Nanobody variants against Piroplasmida Mediator subunit 31

The target is Mediator of RNA polymerase II transcription subunit 31 from Piroplasmida, or possibly one domain of it.

Target sequence: MDDCAAVSAETDNVKTSAMIDAEHNDQMRFEAELEFVQCLGNPHYLHFLATRGYFEDRRFRAYISYLQYFRLPQYIQYVKYPYCIRILELLLDDSFVQSLSNQMAIDAIEHQLMAHWICFKHERH

Starting nanobody, numbered sequentially rather than by an antibody scheme: QLQLVESGGGLVQAGGSMRLSCAASRNVNTYFMGWHRQAPGKQRELVAKIFLDIIDYADSVKGRFTISRDNTKNTVYLQMNSLKVEDTAVYYCAAQEPETRRGYWGQGTQVTVSS

The two are predicted to dock like this:
């Protein structure tokens, strides 16, 4: 049994070396993608990406579109904070993305995170 | 395992319309779904894709083609309007699983646009 894989193509057949390598690479890619999605919860990281022109790169925007798969129920469960998913959705909005270069917008996002975090902790108790 | 069957292709005059259908053998709501096409002597190219509420088109078909889906029938559609001779190609339905990136292709349906 491949302990690195979230999905197996077959349950009854002996896996080939190529299948095991592919499942390992899929798991490594998934973990890297998940780590990146969780970094989006950091407003300073968002500001860094914006000021360095990443959101103006068509390939990077295509990657953001691909990462929207974390909104599916079977993947959203791995994201530690639901706020990261909200940010991921907002990154599809050009006006939100444009605002990320503005320090006042970053400060506002930080304030909303503090309010949400306090409210989120209260609901858990 | 996942089977995709295209239908609706044929001959149409330039300026005309045609609708392609892609029937999936099982639920594909969680897949990246799309249409690709390959003209004779050309490389296969993406035409349109749909995932959740996200739809994207090749520049050459924007405003003329519309991708849509009916989740109750496991079917994806491509409505093609204002057809041009350069739209002549074999059209393929494609599906891709998100995390694994496993891809599935239909057999294709011929679309021929005559002048």
């Amino acid at each position: 049994m491949d302990d690195c894989a979230a999905v197996s193509a077959e349950t009854d057949n002996v896996k080939t070396s190529a299948m095991i390598d592919a499942e390992h690479n899929d798991q490594m890619r998934f973990e890297a993608e998940l780590e990146f999605v969780q970094c989006l919860g950091n407003p300073h990281y968002l500001h860094f990406l914006a000021t360095r022109g990443y959101f103006e790169d068509r390939r990077f925007r295509a990657y953001i579109s691909y990462l929207q798969y974390f909104r599916l129920p079977q993947y959203i469960q791995y994201v530690k904070y639901p706020y990261c998913i909200r940010i991921l959705e907002l990154l599809l909005d050009d006006s939100f993305v444009q605002s990320l270069s503005n320090q006042m917008a970053i400060d506002a996002i930080e304030h909303q995170l503090m309010a949400h975090w306090i409210c989120f902790k209260h609901e858990r108790h | 395992q996942l089977q995709l069957v295209e239908s609706g292709g044929g001959l149409v005059q330039a300026g005309g319309s045609m609708r392609l259908s892609c029937a999936a053998s099982r639920n594909v709501n969680t897949y990246f779904m799309g249409w690709h096409r390959q003209a004779p002597g050309k490389q296969r190219e993406l035409v349109a894709k749909i995932f959740l509420d996200i739809i994207d088109y090749a520049d050459s078909v924007k405003g003329r083609f519309t991708i849509s889906r009916d989740n109750t029938k496991n079917t994806v559609y491509l409505q093609m309007n204002s057809l041009k001779v350069e739209d002549t190609a074999v059209y393929y339905c494609a599906a891709q699983e998100p995390e694994t990136r496993r891809g599935y292709w239909g057999q294709g349906t011929q679309v021929t646009v005559s002048s």

All structures and changes in binding described here are computed predictions, not measurements.

1. The first variant carries T30D in CDR1, where the binder's Thr30 rests against target Leu72. Against this target, the T30D variant is predicted to be a better binder than the starting design. Asp30 keeps the contact with Leu72 and adds a hydrogen bond to Gln74 in the same target loop. The short carboxylate is well suited to accept a hydrogen bond from glutamine, which probably accounts for the gain. T30D is carried forward, and this variant becomes the running best.

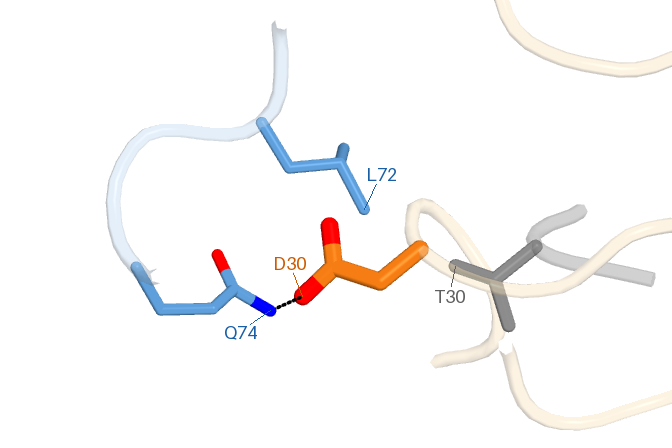
The T30D site, with the old side chain in gray, the new one in orange, and target Leu72 and Gln74 in blue. In every panel, a dashed line is a polar contact in that particular model; the text follows the consensus of the predictions, so the two can differ.

2. D30Y replaces that aspartate, which touches target Leu72 and Gln74, with tyrosine. The computed outcome is a binder likely far looser than the running best. No reliable placement on the target is obtained, so contacts cannot explain the result. One possibility is that a site that accepts threonine and aspartate lacks room for an aromatic ring. Asp30 stays.

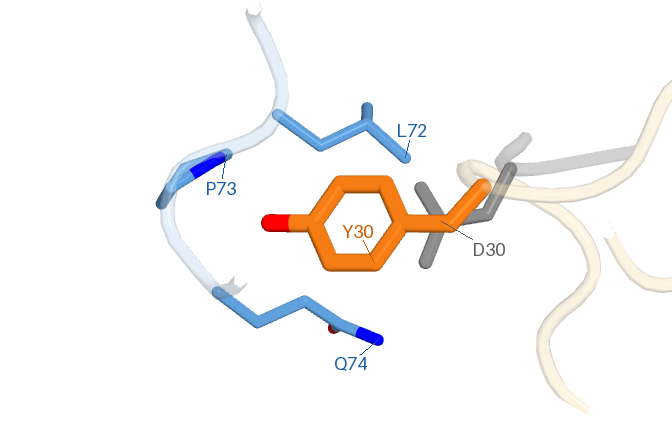
The D30Y site with target Leu72, Pro73 and Gln74.

3. D53E lengthens the binder's Asp53, a CDR2 residue that forms a salt bridge with target Arg71, by one methylene group. The call for D53E is that predicted binding is up. Glu53 retains the salt bridge, while the binder shifts on the target and its Glu99 loses a contact with target Tyr69. The longer side chain may let the charges pair with better geometry, although the contacts alone do not explain the gain. D53E is carried forward.

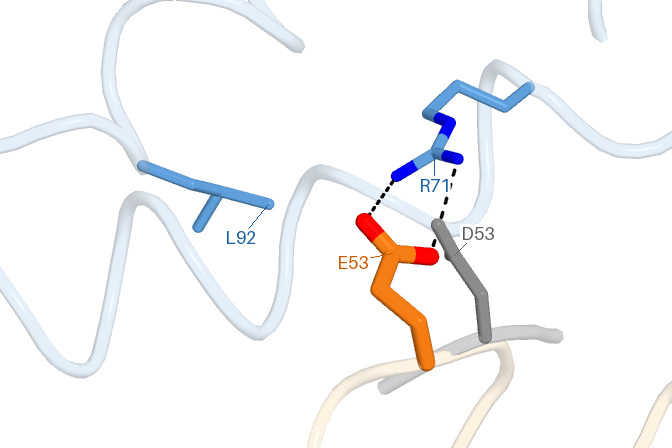
The D53E site with target Arg71 and Leu92.

4. T100Y alters CDR3, where the binder's Thr100 only grazes target Asp26 and Arg29. The T100Y variant is predicted to be a much worse binder than the running best. Tyr100 lies against target Arg29 and Tyr66, and binder Glu99 regains target Tyr69, but binder Arg101 loses its hydrogen bond to Tyr66. The ring appears to make its contacts at the expense of the neighboring residue's fit. Thr100 is retained.

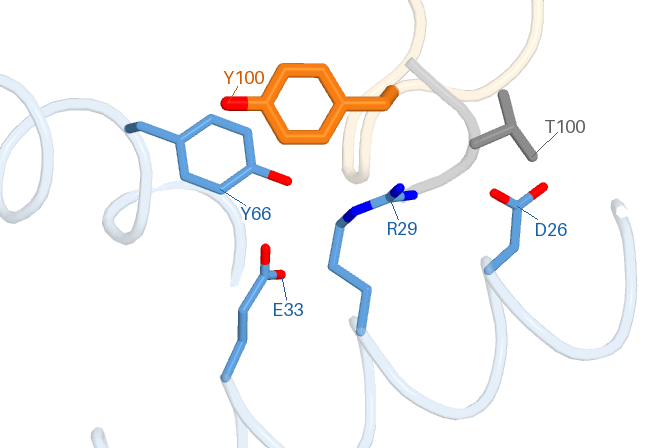
The T100Y site with target Asp26, Arg29, Glu33 and Tyr66.

5. E53K reverses the charge of the binder's Glu53, the salt-bridge partner of target Arg71. The modelled outcome is binding far weaker than that of the running best. The complex is too uncertain for contacts to be assigned. Both acidic residues tried here pair with Arg71, so lysine probably turns an attraction into a repulsion. Glu53 stays.

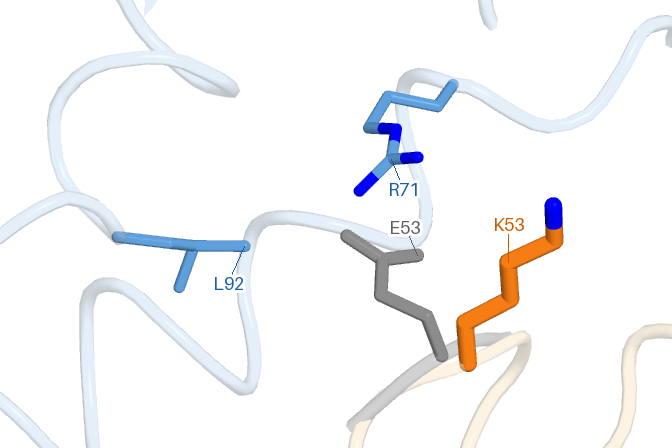
E53K laid onto the earlier design's pose, with target Arg71 and Leu92.

6. L52R places arginine at the adjacent CDR2 position, where Leu52 lies against target Arg71. For L52R, predicted binding is sharply down. The variant has no dependable binding orientation. Leucine can sit along the nonpolar stretch of an arginine side chain, whereas a second arginine would be expected to bring two positive charges together. Leu52 is retained.

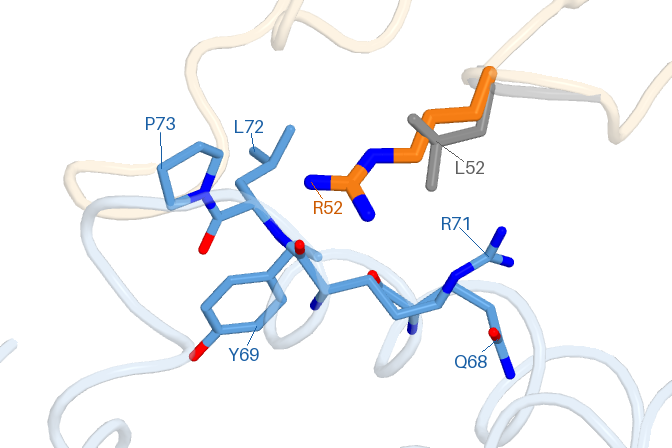
L52R laid onto the earlier design's pose, with target Gln68, Tyr69, Arg71, Leu72 and Pro73.

7. F51Y adds a hydroxyl to the binder's Phe51, a CDR2 residue nestled against target Gln68, Tyr69 and Leu72. The F51Y variant is expected to be a far worse binder than the running best. Its position on the target cannot be established with confidence. The hydroxyl may lack either space or a hydrogen-bond partner, making it costly to bury. Phe51 stays.

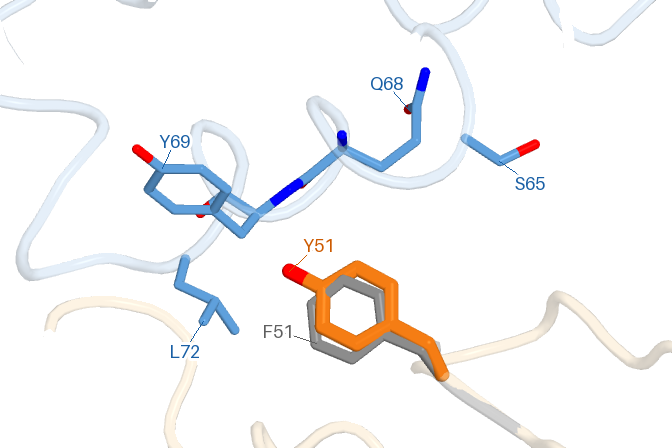
F51Y laid onto the earlier design's pose, with target Ser65, Gln68, Tyr69 and Leu72.

8. E99N changes Glu99 in CDR3, which touches target Phe30 and Tyr75 and makes a backbone hydrogen bond to target Arg29. The computed outcome is a binder likely tighter than the running best. Asn99 keeps the Arg29 bond and the Phe30 contact, adds a backbone hydrogen bond to target Tyr66, and meets target Tyr69 in place of Tyr75. A shorter, uncharged side chain plausibly suits these aromatic surroundings better than a carboxylate, which is costly to remove from water. E99N is carried forward.

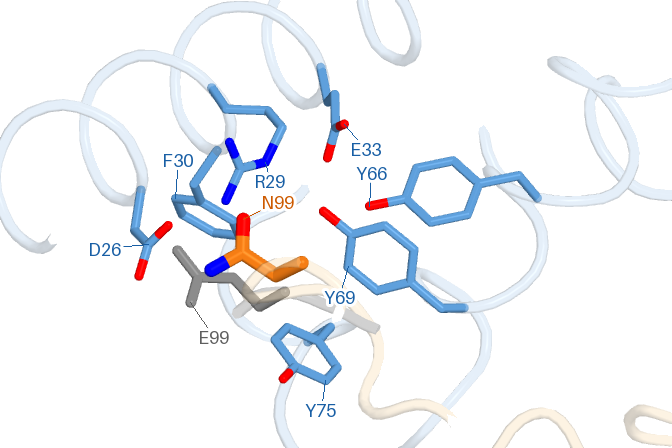
The E99N site with target residues including Arg29, Phe30, Tyr66, Tyr69 and Tyr75.

9. F51L exchanges the ring of binder Phe51, in contact with target Gln68, Tyr69 and Leu72, for a branched aliphatic chain. The call for F51L is that predicted binding is down. Leu51 reaches Tyr69 and Leu72 but not Gln68. Nearby, binder Leu52 picks up target Leu72, and binder Asp30 trades its packing against Leu72 for packing against target Gln74. Leucine is still hydrophobic, but it probably covers this patch less fully than the flat ring. Phe51 is retained.

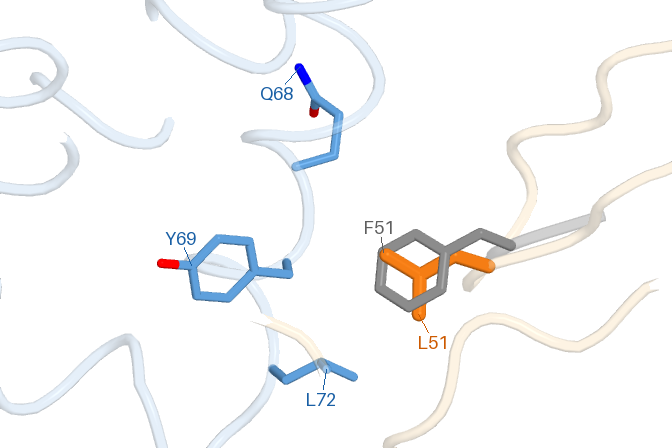
The F51L site with target Gln68, Tyr69 and Leu72.

10. T100R substitutes arginine for binder Thr100, which in the running best sits against target Asp26. The T100R variant is predicted to be a worse binder than the running best. Arg100 makes only glancing contact with target Asp26 and Arg29. Binder Pro98 gains a backbone hydrogen bond to target Tyr75, but binder Asn99 loses its backbone bonds to target Arg29 and Tyr66, and binder Arg101 loses its salt bridge with target Glu33. As with tyrosine, a large residue here seems to disturb the rest of CDR3. Thr100 stays.

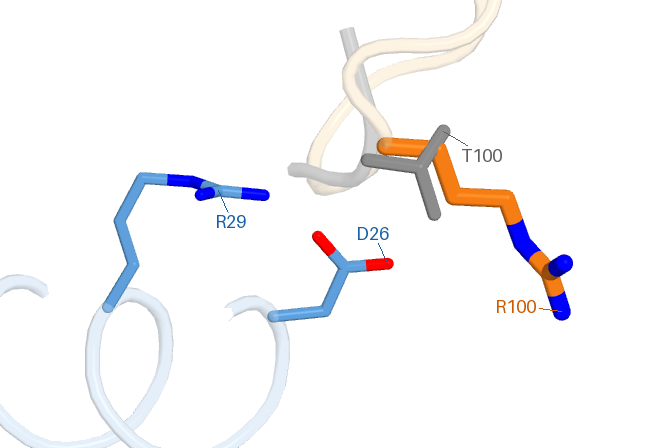
The T100R site with target Asp26 and Arg29.

11. N99V replaces binder Asn99, which has backbone hydrogen bonds to target Arg29 and Tyr66 and touches target Phe30 and Tyr69. The modelled outcome is tighter binding than that of the running best. Val99 keeps only the Arg29 bond but contacts target Phe30, Tyr69 and Tyr75 together. Elsewhere, binder Leu52 gains target Gln68 and binder Ile54 gains target Ser65, while binder Asp30 leaves target Leu72. Nonpolar packing against three aromatic residues likely outweighs the lost hydrogen bond. N99V is carried forward.

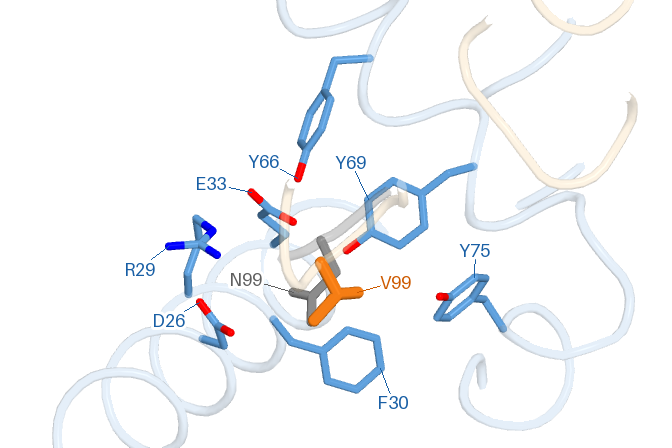
The N99V site with target residues including Arg29, Phe30, Tyr66, Tyr69 and Tyr75.

12. V99G removes the binder side chain that meets target Phe30, Tyr69 and Tyr75. For V99G, predicted binding is steeply down. Gly99 keeps the backbone bond to target Arg29 but none of the aromatic contacts, and the binder shifts. Its Asp30 and Pro98 now touch target Leu72, and Pro98 forms a backbone hydrogen bond to target Tyr75, while the two CDR2 contacts gained with valine disappear. The likely cause is an unfilled aromatic patch, perhaps compounded by a more flexible loop. Val99 is retained.

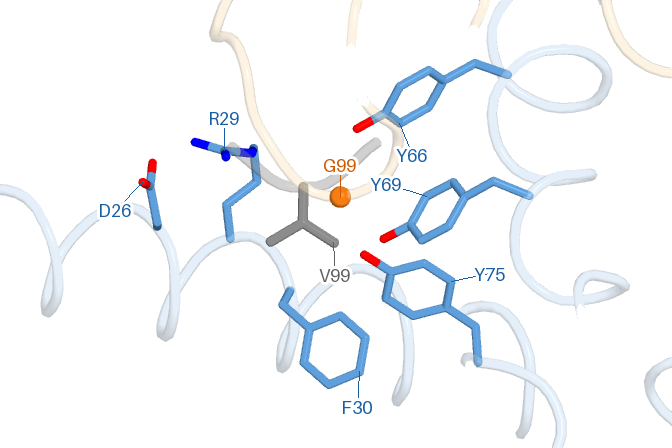
The V99G site with target residues including Arg29, Phe30, Tyr69 and Tyr75.

13. F51L is tested again, now alongside Val99, with binder Phe51 still touching target Gln68, Tyr69 and Leu72. This variant is predicted to be a worse binder than the running best. Leu51 again misses Gln68, binder Leu52 exchanges target Gln68 for Leu72, and binder Ile54 loses target Ser65. The same result in two backgrounds suggests that the preference for phenylalanine arises from its local fit. Phe51 stays.

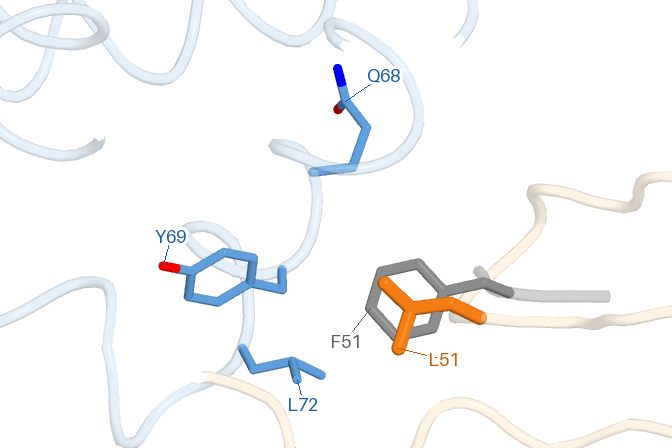
The F51L site with target Gln68, Tyr69 and Leu72.

14. F32H alters CDR1, where the binder's Phe32 lies against target Tyr66 and Tyr69. The computed outcome is a binder likely far looser than the running best. His32 only brushes Tyr66 and no longer reaches Tyr69. The smaller, more polar imidazole is apparently a poor substitute for a phenyl ring against these two tyrosines. Phe32 is retained.

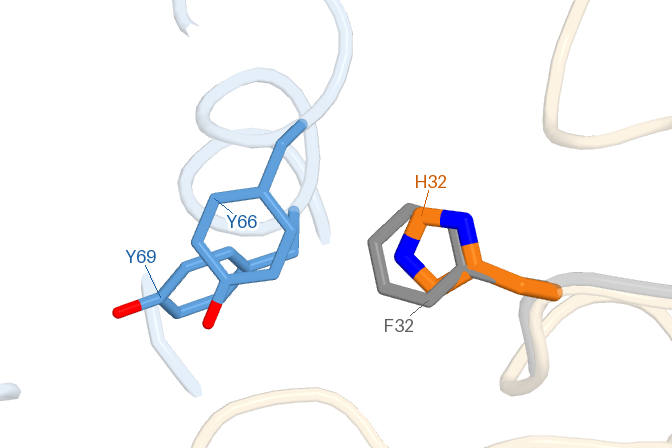
The F32H site with target Tyr66 and Tyr69.

15. F51D puts aspartate in place of the binder phenylalanine that contacts target Gln68, Tyr69 and Leu72. The call for F51D is that predicted binding is down by a wide margin. No trustworthy arrangement of the complex emerges. Aspartate presumably gives up the ring's packing while bringing a charge to a largely nonpolar surface. Phe51 stays.

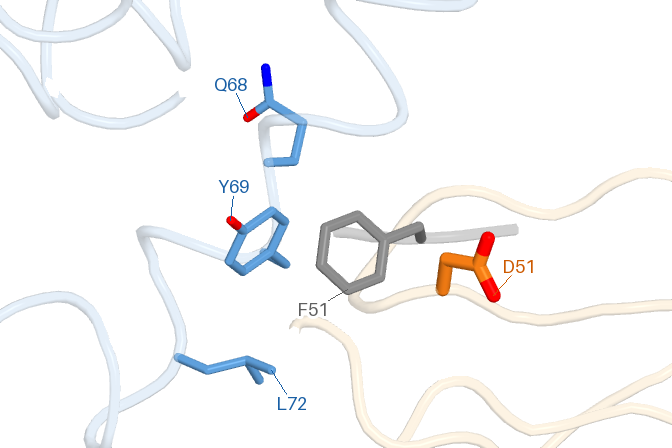
The F51D site with target Gln68, Tyr69 and Leu72.

16. P98F replaces Pro98 in CDR3, which rests on target Tyr69 and Tyr75. The P98F variant is expected to be a much worse binder than the running best. It cannot be placed reliably, so its contacts are unknown. Proline restricts the backbone and may hold the loop in the shape that presents the binder's Val99, while phenylalanine may also be too large for the site. Pro98 is retained.

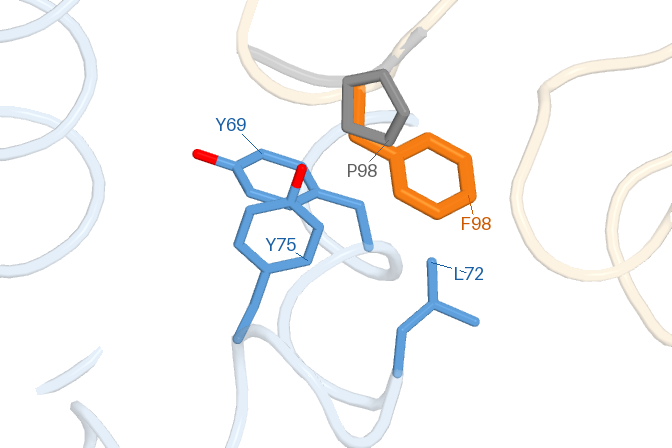
P98F laid onto the earlier design's pose, with target Tyr69, Leu72 and Tyr75.

The best design overall is variant 11, which differs from the start by T30D, D53E and E99V. It is predicted to bind far better than the starting nanobody, and its interface is modelled with confidence.

Final sequence: QLQLVESGGGLVQAGGSMRLSCAASRNVNDYFMGWHRQAPGKQRELVAKIFLEIIDYADSVKGRFTISRDNTKNTVYLQMNSLKVEDTAVYYCAAQEPVTRRGYWGQGTQVTVSS

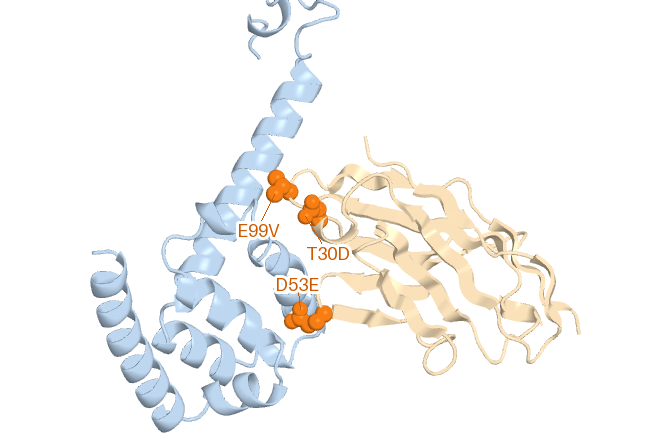
The whole final complex, with the target in pale blue, the binder in pale orange and the side chains that differ from the start as orange spheres.

The predictions favor a binder that covers the target's Phe30, Tyr66, Tyr69, Leu72 and Tyr75 with closely fitting nonpolar side chains. Target Tyr69 is central, meeting binder Phe32, Phe51, Pro98 and Val99. Phenylalanine is preferred over histidine at binder position 32, and over leucine, tyrosine and aspartate at 51. Position 98 favors proline over phenylalanine, and 99 favors a compact hydrophobic residue, with valine ahead of asparagine, glutamate and glycine. Around this core, the predictions favor an acid at binder position 53, preferably glutamate, to pair with target Arg71 even though target Glu89 is close, and a nonpolar leucine at 52. Aspartate is the best residue tried at binder position 30, although it is not among the main contacts of the final complex. Binder Ile54 lies against target Ser65, Gln68 and Leu92, and binder Arg101 pairs with target Glu33 while lying beside the like-charged target Arg29, but neither position is varied, so their preferences are unknown. The changes that the predictions disfavor are positive charge at binder positions 52 and 53, bulky side chains at 30, 98 and 100, added polarity at 32 and 51, and loss of side-chain packing at 51 and 99.